# A minibinder against a cytochrome c-552/4 domain-containing protein

The starting design is a 73-residue helical minibinder. Its target is a cytochrome c-552/4 domain-containing protein from Candidatus Lindowbacteria bacterium RIFCSPLOWO2_12_FULL_62_27. All structures and binding effects described here are computed, and none has been measured.

Target sequence: MKRFLFVSLVMVGFMGSLKANAEETAPANVEHGFVGADKCGMCHKSDAKGAQYKIWKESGHARAYETLGTDTAKEIAKKAGLEGDPQKSDECLVCHVTAFKADTSLLGEKFRMEDGVQCEHCHGAGADYAKMSVMKDSQAAVANGLVHPTAAVCAGCHNEKAPTWDTAVGFEAQAAWKKIAHYQPGHEGELPAAPGAAPEYKPESAPEPETK

Starting design: MEILTLEELFSKYKDMGVDELMEYDADEVLEMILEEMPEEDREAFKDEFYNEINIAVETEDEYYTALLEYLNR

In silico complex, binder last:
Amino acid sequence: MKRFLFVSLVMVGFMGSLKANAEETAPANVEHGFVGADKCGMCHKSDAKGAQYKIWKESGHARAYETLGTDTAKEIAKKAGLEGDPQKSDECLVCHVTAFKADTSLLGEKFRMEDGVQCEHCHGAGADYAKMSVMKDSQAAVANGLVHPTAAVCAGCHNEKAPTWDTAVGFEAQAAWKKIAHYQPGHEGELPAAPGAAPEYKPESAPEPETK
Amino acid sequence: MEILTLEELFSKYKDMGVDELMEYDADEVLEMILEEMPEEDREAFKDEFYNEINIAVETEDEYYTALLEYLNR
Repeated sequence: MKRFLFVSLVMVGFMGSLKANAEETAPANVEHGFVGADKCGMCHKSDAKGAQYKIWKESGHARAYETLGTDTAKEIAKKAGLEGDPQKSDECLVCHVTAFKADTSLLGEKFRMEDGVQCEHCHGAGADYAKMSVMKDSQAAVANGLVHPTAAVCAGCHNEKAPTWDTAVGFEAQAAWKKIAHYQPGHEGELPAAPGAAPEYKPESAPEPETK
Repeated sequence: MEILTLEELFSKYKDMGVDELMEYDADEVLEMILEEMPEEDREAFKDEFYNEINIAVETEDEYYTALLEYLNR
């Protein structure tokens, strides 16, 4: 009786110790984990379905971290008064990588910040939607963290904080989006407007530079 | 429509090889296998492989190896 109860309490206690795993299922406000662009590419690469991974891989977004290692980027950073290596600078990395300063527990084993501005930057962290049973149901995917990006996501980085920002040129979101657009065939269209108020992405709406 | 045994599916995808297989999206391959497979094997395939693979594997080589191991059982 007492030895059986002790074994049961140990098993309950052991299951209680394993409740660290059960707590992963309990909190409603847990942020989603990042899986990395290569995981997305396992299902999103074929030409027949719109070649999403291939188009991204060819884009400047996929090279955004690598670009910080160039002599040009070092010169830009130096002229902006940024000291040190741009590839280690918080001011650069906040826009040049995905999941910048995310808790390391949210980073999947194969996630690489060196892959730059990745799928999950625009579409949300994918650990809970990047699976067959969820991704096939758009409402389930959105409920599990999938974002359908709008022009608002572009303005989070394409703004006056960029060292190369030229207010006279601004940022033409629709034209820039067409260079990286990766639709499914038959679903071509324009860059979606934000569901609510959108951040500024029009050139005349960009913050004024200080001219004084 | 051609229905294939697991042994015939194993041979098909083994002969294709990882390089050719990786030209297809993984979900497309799994849907094709589900349709080629005898109806009596489809529920087991869904429960034991199809629903788990995109969660469990991290690379194309892991995916290919896992698929062949399943089909060769």

The binder rests on the target in two places. Its residues 22–28, running from helix 2 through a loop into helix 3, lie along target Met42 to Lys49, where binder Asp25 and Asp27 both pair with Lys49. Further along, Tyr50 of helix 4 meets target Met132, and the following loop hydrogen-bonds through its backbone to target Lys39. Mutations always refer to the binder, and each mutant is built from the best design so far.

## Leu30→Phe + Asn54→Ser

For this mutant, binding to the target probably persists about unchanged. In helix 3, Phe30 settles against target Met132, which leucine only grazes, and binder Ala26 picks up contact with target Met42. Loop residue 54 keeps its hydrogen bond to target Lys39, a backbone interaction that serine can also supply. The added packing brings no evident net gain, and the starting design stays.

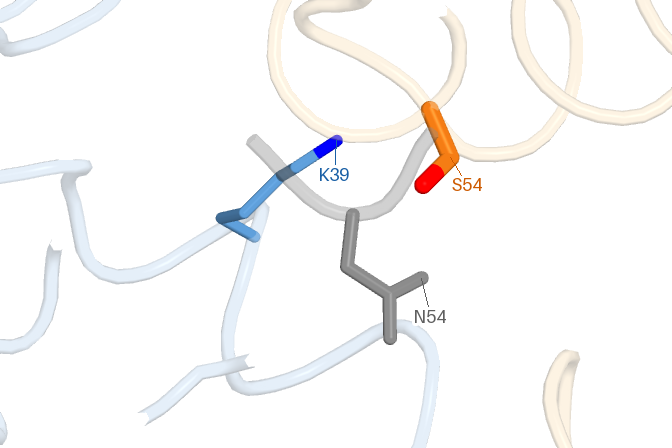
Asn54→Ser near target Lys39, with the old binder overlaid on the new pose; old side chains are gray, new ones orange and target residues blue. These views use one predicted model apiece and draw its polar contacts as dashes; the text follows the consensus of the predictions, so the two can differ.

## Ala26→Ile + Asn51→Trp

The predicted consequence is strengthened binding. Ile26, in helix 3, retains its backbone hydrogen bond with target Met42 and now packs against that residue too. In helix 4, Asn51 has no lasting contact, whereas Trp51 spreads across target Met132, Ser133 and Lys136. Methionine and the hydrocarbon stem of lysine are good partners for nonpolar groups, so either mutation could contribute. Both are carried forward.

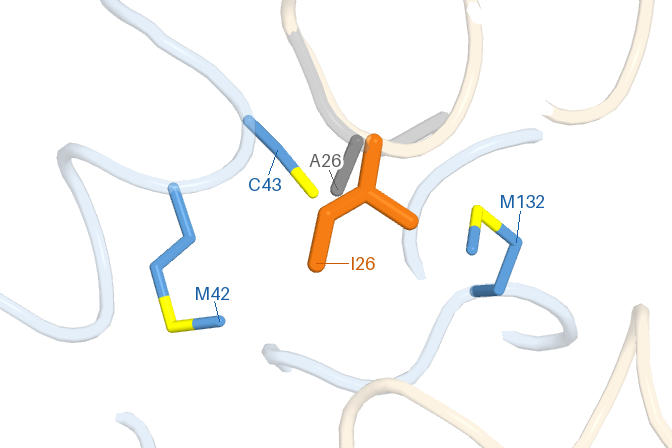
Ala26→Ile with target Met42, Cys43 and Met132.

## Glu23→Trp + Ile53→Met

This mutant's affinity is estimated to be far lower than that of the best design so far. Glu23, in helix 2, brushes target Lys45, Ser46 and Lys54, while Trp23 only skims Ser46. Loop residue 53 loses its faint contact with target Met132. Such marginal contacts hardly explain so large a drop, though removing a negative charge near lysines may play a part. Neither mutation is kept.

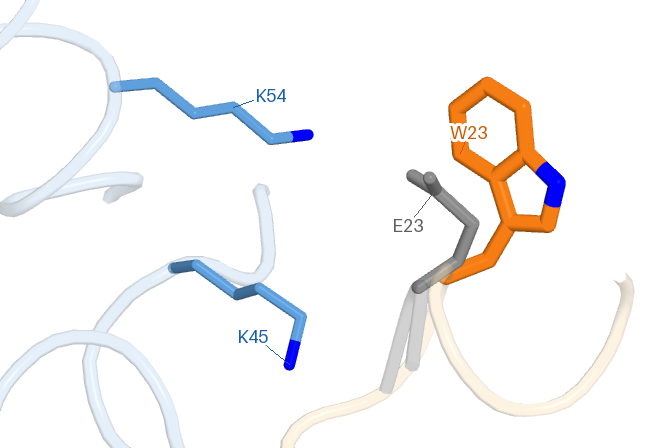
Glu23→Trp beside target Lys45 and Lys54.

## Glu23→Arg + Ile26→Asp + Asn54→Tyr

Relative to the best design so far, these mutations greatly weaken the predicted association. No reliable bound arrangement emerges, so only the old contacts can guide interpretation. Arg23 would bring positive charge toward target lysines, and Asp26 would put a carboxylate where isoleucine covers target Met42. Tyr54 would replace an asparagine that hydrogen-bonds to the backbone of target Ala130 and Met132. Any of these could be costly, and the mutant is discarded.

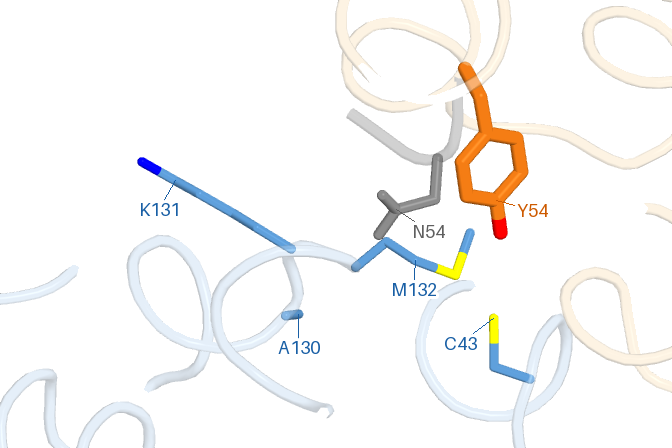
Asn54→Tyr, overlaid on the earlier design's pose, with target Cys43, Ala130, Lys131 and Met132.

## Tyr50→Leu + Asn54→Asp

The expectation is that this pair weakens binding sharply. Tyr50 lies against target Met132 and Lys136, but the smaller leucine scarcely reaches Met132. Asp54 still contacts target Lys131 and Met132, yet gives up the hydrogen bonds to Lys39 and Ala130. Binder Ile55 also slips off Lys131. Lost aromatic packing and lost hydrogen bonds are both plausible causes, and the pair is set aside.

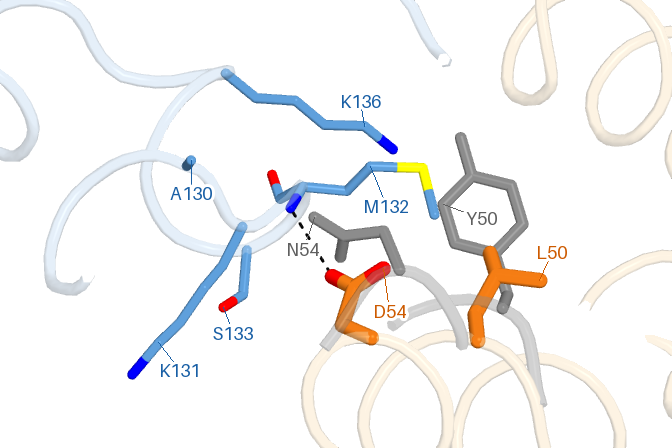
Tyr50→Leu + Asn54→Asp among target Ala130, Lys131, Met132, Ser133 and Lys136.

## Met22→Gln + Asn54→Asp + Val57→Lys

Against the best design so far, this mutant is predicted to bind more strongly. Gln22, in helix 2, preserves the backbone hydrogen bond to target Lys45. In the loop, Asp54 keeps only its packing on target Lys131, and Lys57 loses the bond that valine's backbone makes to target Lys39.

The gains appear elsewhere: binder Ile53 now packs against target Met132 and forms a backbone hydrogen bond with it, and binder Asp27 packs against target Lys136. A resettled loop may be responsible. All three mutations are carried forward. Since Asp54 is tolerated here, Tyr50→Leu becomes the likelier culprit in the previous mutant.

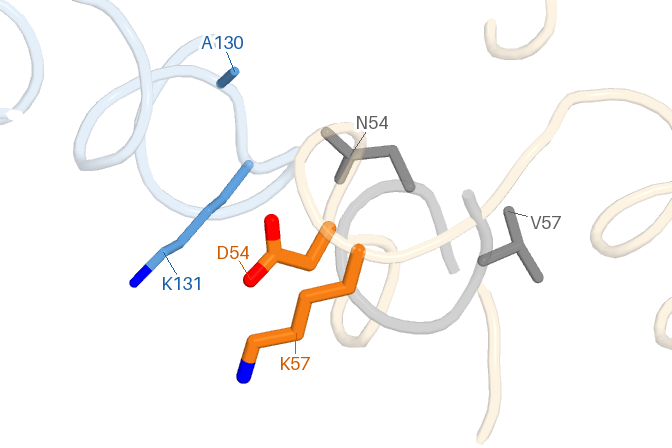
Asn54→Asp + Val57→Lys near target Ala130 and Lys131, with the old binder overlaid on the new pose.

## Glu58→Lys

With this mutation, binding probably improves. Loop residue 58 hydrogen-bonds through its backbone to target Lys39 both before and after, and the only other change is that binder Ile55 loses contact with target Cys43. The contacts do not explain the gain, and a new positive charge near a lysine is not an obvious advantage. Lys58 is retained.

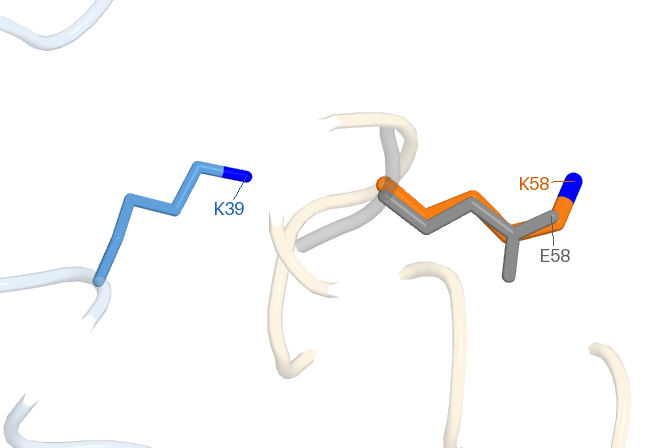
Glu58→Lys beside target Lys39.

## Glu31→His

The computed consequence is weakened binding. Glu31, in helix 3, forms a salt bridge with target Lys136, while histidine, shorter and mostly neutral, finds no steady partner. New packing between binder Ala56 and target Ala127 apparently cannot make up for the lost ion pair. Glu31 stays.

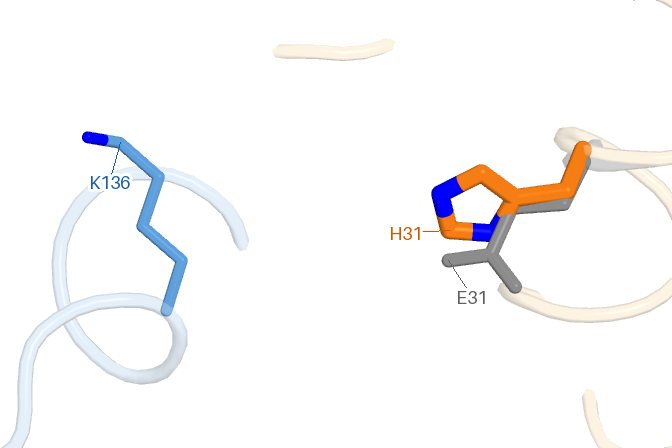
Glu31→His beside target Lys136.

## Asp27→Glu + Glu28→Gln

Affinity is estimated to fall below that of the best design so far. Asp27, in helix 3, forms salt bridges to both Lys49 and Lys136 of the target, but the longer glutamate pairs only with Lys136. Gln28 keeps the hydrogen bond to target Ser46 and the packing on Lys49. Binder Asp25 also loses its bridge to Lys49. Poorer charge pairing around that lysine is a likely cause, and neither mutation is adopted.

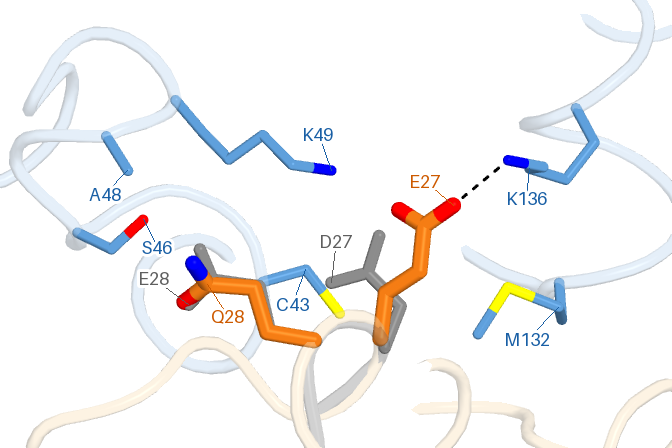
Asp27→Glu + Glu28→Gln with target Cys43, Ser46, Lys49, Met132 and Lys136.

## Asp25→Arg + Asp54→Gly + Ala56→Asn

These loop mutations greatly weaken the modelled association, leaving no trustworthy pose. In the best design so far, Asp25 hydrogen-bonds to the backbone of target Lys45 and Ser46 and to the Ser46 side chain, and it pairs with Lys49. Arginine's long, positive side chain seems ill suited to that site. Gly54 also removes a side chain resting on target Lys131, and Asn56 enlarges a residue that only lightly touches the target. The blame cannot be divided, and all three are dropped.

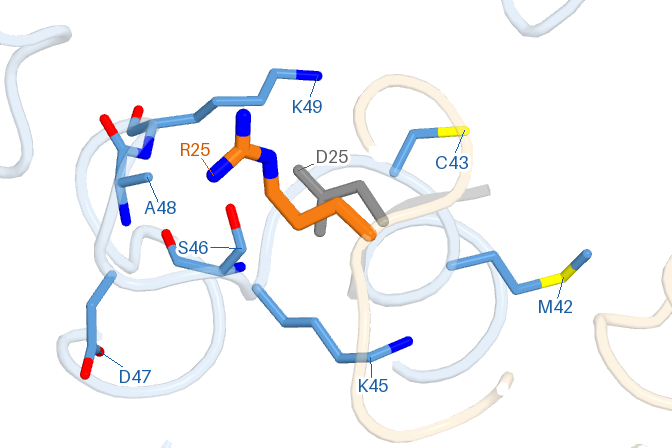
Asp25→Arg, overlaid on the earlier design's pose, with target Cys43, Lys45, Ser46 and Lys49.

## Asp27→Tyr

This mutation is expected to weaken binding severely. Tyrosine packs against target Cys43 and Met132 but forfeits the salt bridges to Lys49 and Lys136, and binder Asp25 again loses its bridge to Lys49. Together with the glutamate mutant, this suggests that position 27 needs a short acid between the lysines more than it needs nonpolar surface. Asp27 remains.

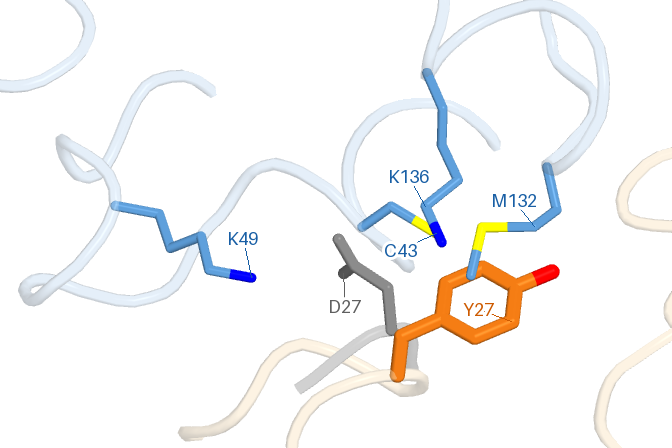
Asp27→Tyr among target Cys43, Lys49, Met132 and Lys136.

## Asp25→Met + Thr59→Arg

Compared with the best design so far, predicted binding is much weaker, and no dependable complex is found. Methionine cannot reproduce the charge or hydrogen bonds of Asp25. Arg59 would add positive charge to the loop where threonine grazes target Lys39, Met42 and Lys110. Either could contribute, and both are rejected.

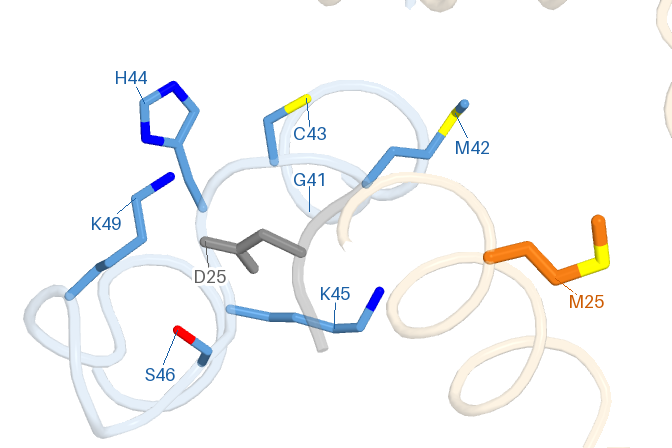
Asp25→Met, overlaid on the earlier design's pose, with target Cys43, His44, Lys45, Ser46 and Lys49.

## Tyr24→Trp + Asp25→Glu + Glu60→Tyr

For this mutant, binding probably deteriorates greatly, and its placement on the target is uncertain. Glu25 keeps the charge, but its extra methylene may push the carboxylate out of register with the target backbone. Trp24 enlarges a loop residue whose backbone bonds to target Lys45. Tyr60, in helix 5, removes an acid that pairs with Lys45 and rests on target Met42. None is kept. Every mutant lacking Asp25 fares badly, although each carries other mutations too.

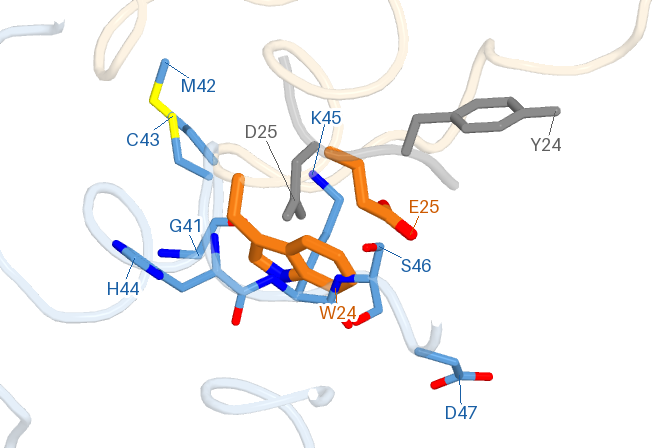
Tyr24→Trp + Asp25→Glu, overlaid on the earlier design's pose, with target Met42, Cys43, His44, Lys45 and Ser46.

## Glu28→Leu + Ile55→Phe

The modelled consequence is strengthened binding. Leu28 gives up the hydrogen bond to target Ser46 but still lies against Lys49. Phe55 preserves the loop's backbone bonds to target Lys39 and Ala130. Its ring no longer packs on Lys39 as isoleucine does, but stays on Met42 and Ala130 and extends to Cys43, Lys131 and Met132. Binder Asp27 also gains contact with Cys43. Better filling of this largely nonpolar patch is an attractive explanation, though Leu28 may share the credit. Both are carried forward.

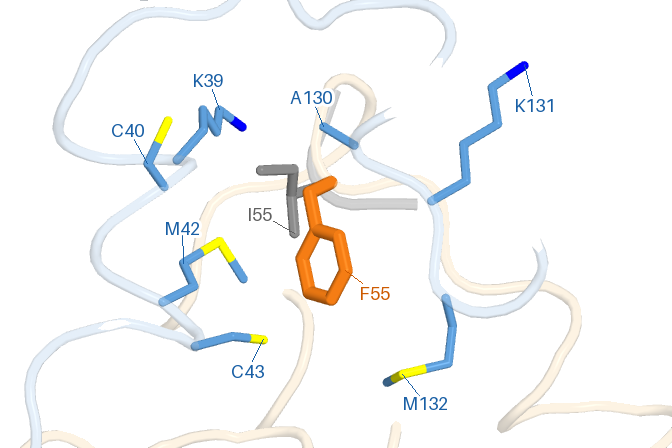
Ile55→Phe with target Lys39, Met42, Cys43, Ala130, Lys131 and Met132.

## Phe55→Trp

Estimated affinity is far lower than that of the best design so far. Tryptophan touches the same target residues as phenylalanine and keeps the bond to Lys39, but the backbone hydrogen bond with Ala130 disappears. The larger ring may lever the loop out of position. Phe55 stays.

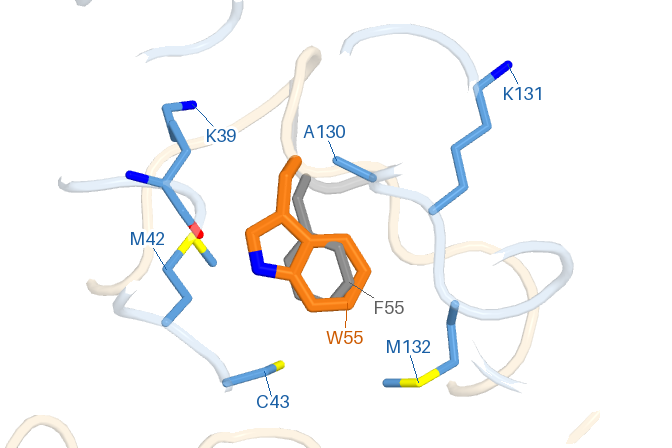
Phe55→Trp with target Lys39, Met42, Cys43, Ala130, Lys131 and Met132, with the old binder overlaid on the new pose.

## The resulting design and what the target favors

The best design overall carries Met22→Gln + Ala26→Ile + Glu28→Leu + Asn51→Trp + Asn54→Asp + Ile55→Phe + Val57→Lys + Glu58→Lys. It is predicted to bind far better than the starting design, with a confidently modelled interface.

Final design: MEILTLEELFSKYKDMGVDELQEYDIDLVLEMILEEMPEEDREAFKDEFYWEIDFAKKTEDEYYTALLEYLNR

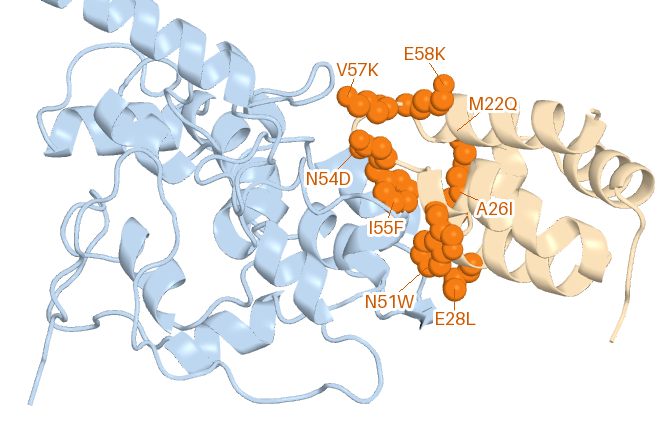
The final complex, with the target pale blue, the binder pale orange and side chains that differ from the start as orange spheres.

The predictions favor nonpolar cover for the target's Met42, Cys43 and Met132, supplied by binder Ile26, Tyr50, Trp51, Ile53 and Phe55. Around it they favor precisely placed acids: Asp27 between target Lys49 and Lys136, Glu31 at Lys136 and, on less direct evidence, Asp25 at the Lys45–Ser46 loop and Glu60 at Lys45. Binder positions 22 and 58 hydrogen-bond through their backbones and accept different side chains, while 28 and 54 need not keep their original hydrogen bonds.

The predictions argue against removing the acids at 27 and 31, or enlarging residue 55 to a tryptophan that costs the backbone bond with target Ala130. More tentatively, they discourage replacing Asp25, lengthening Asp27 or shrinking Tyr50.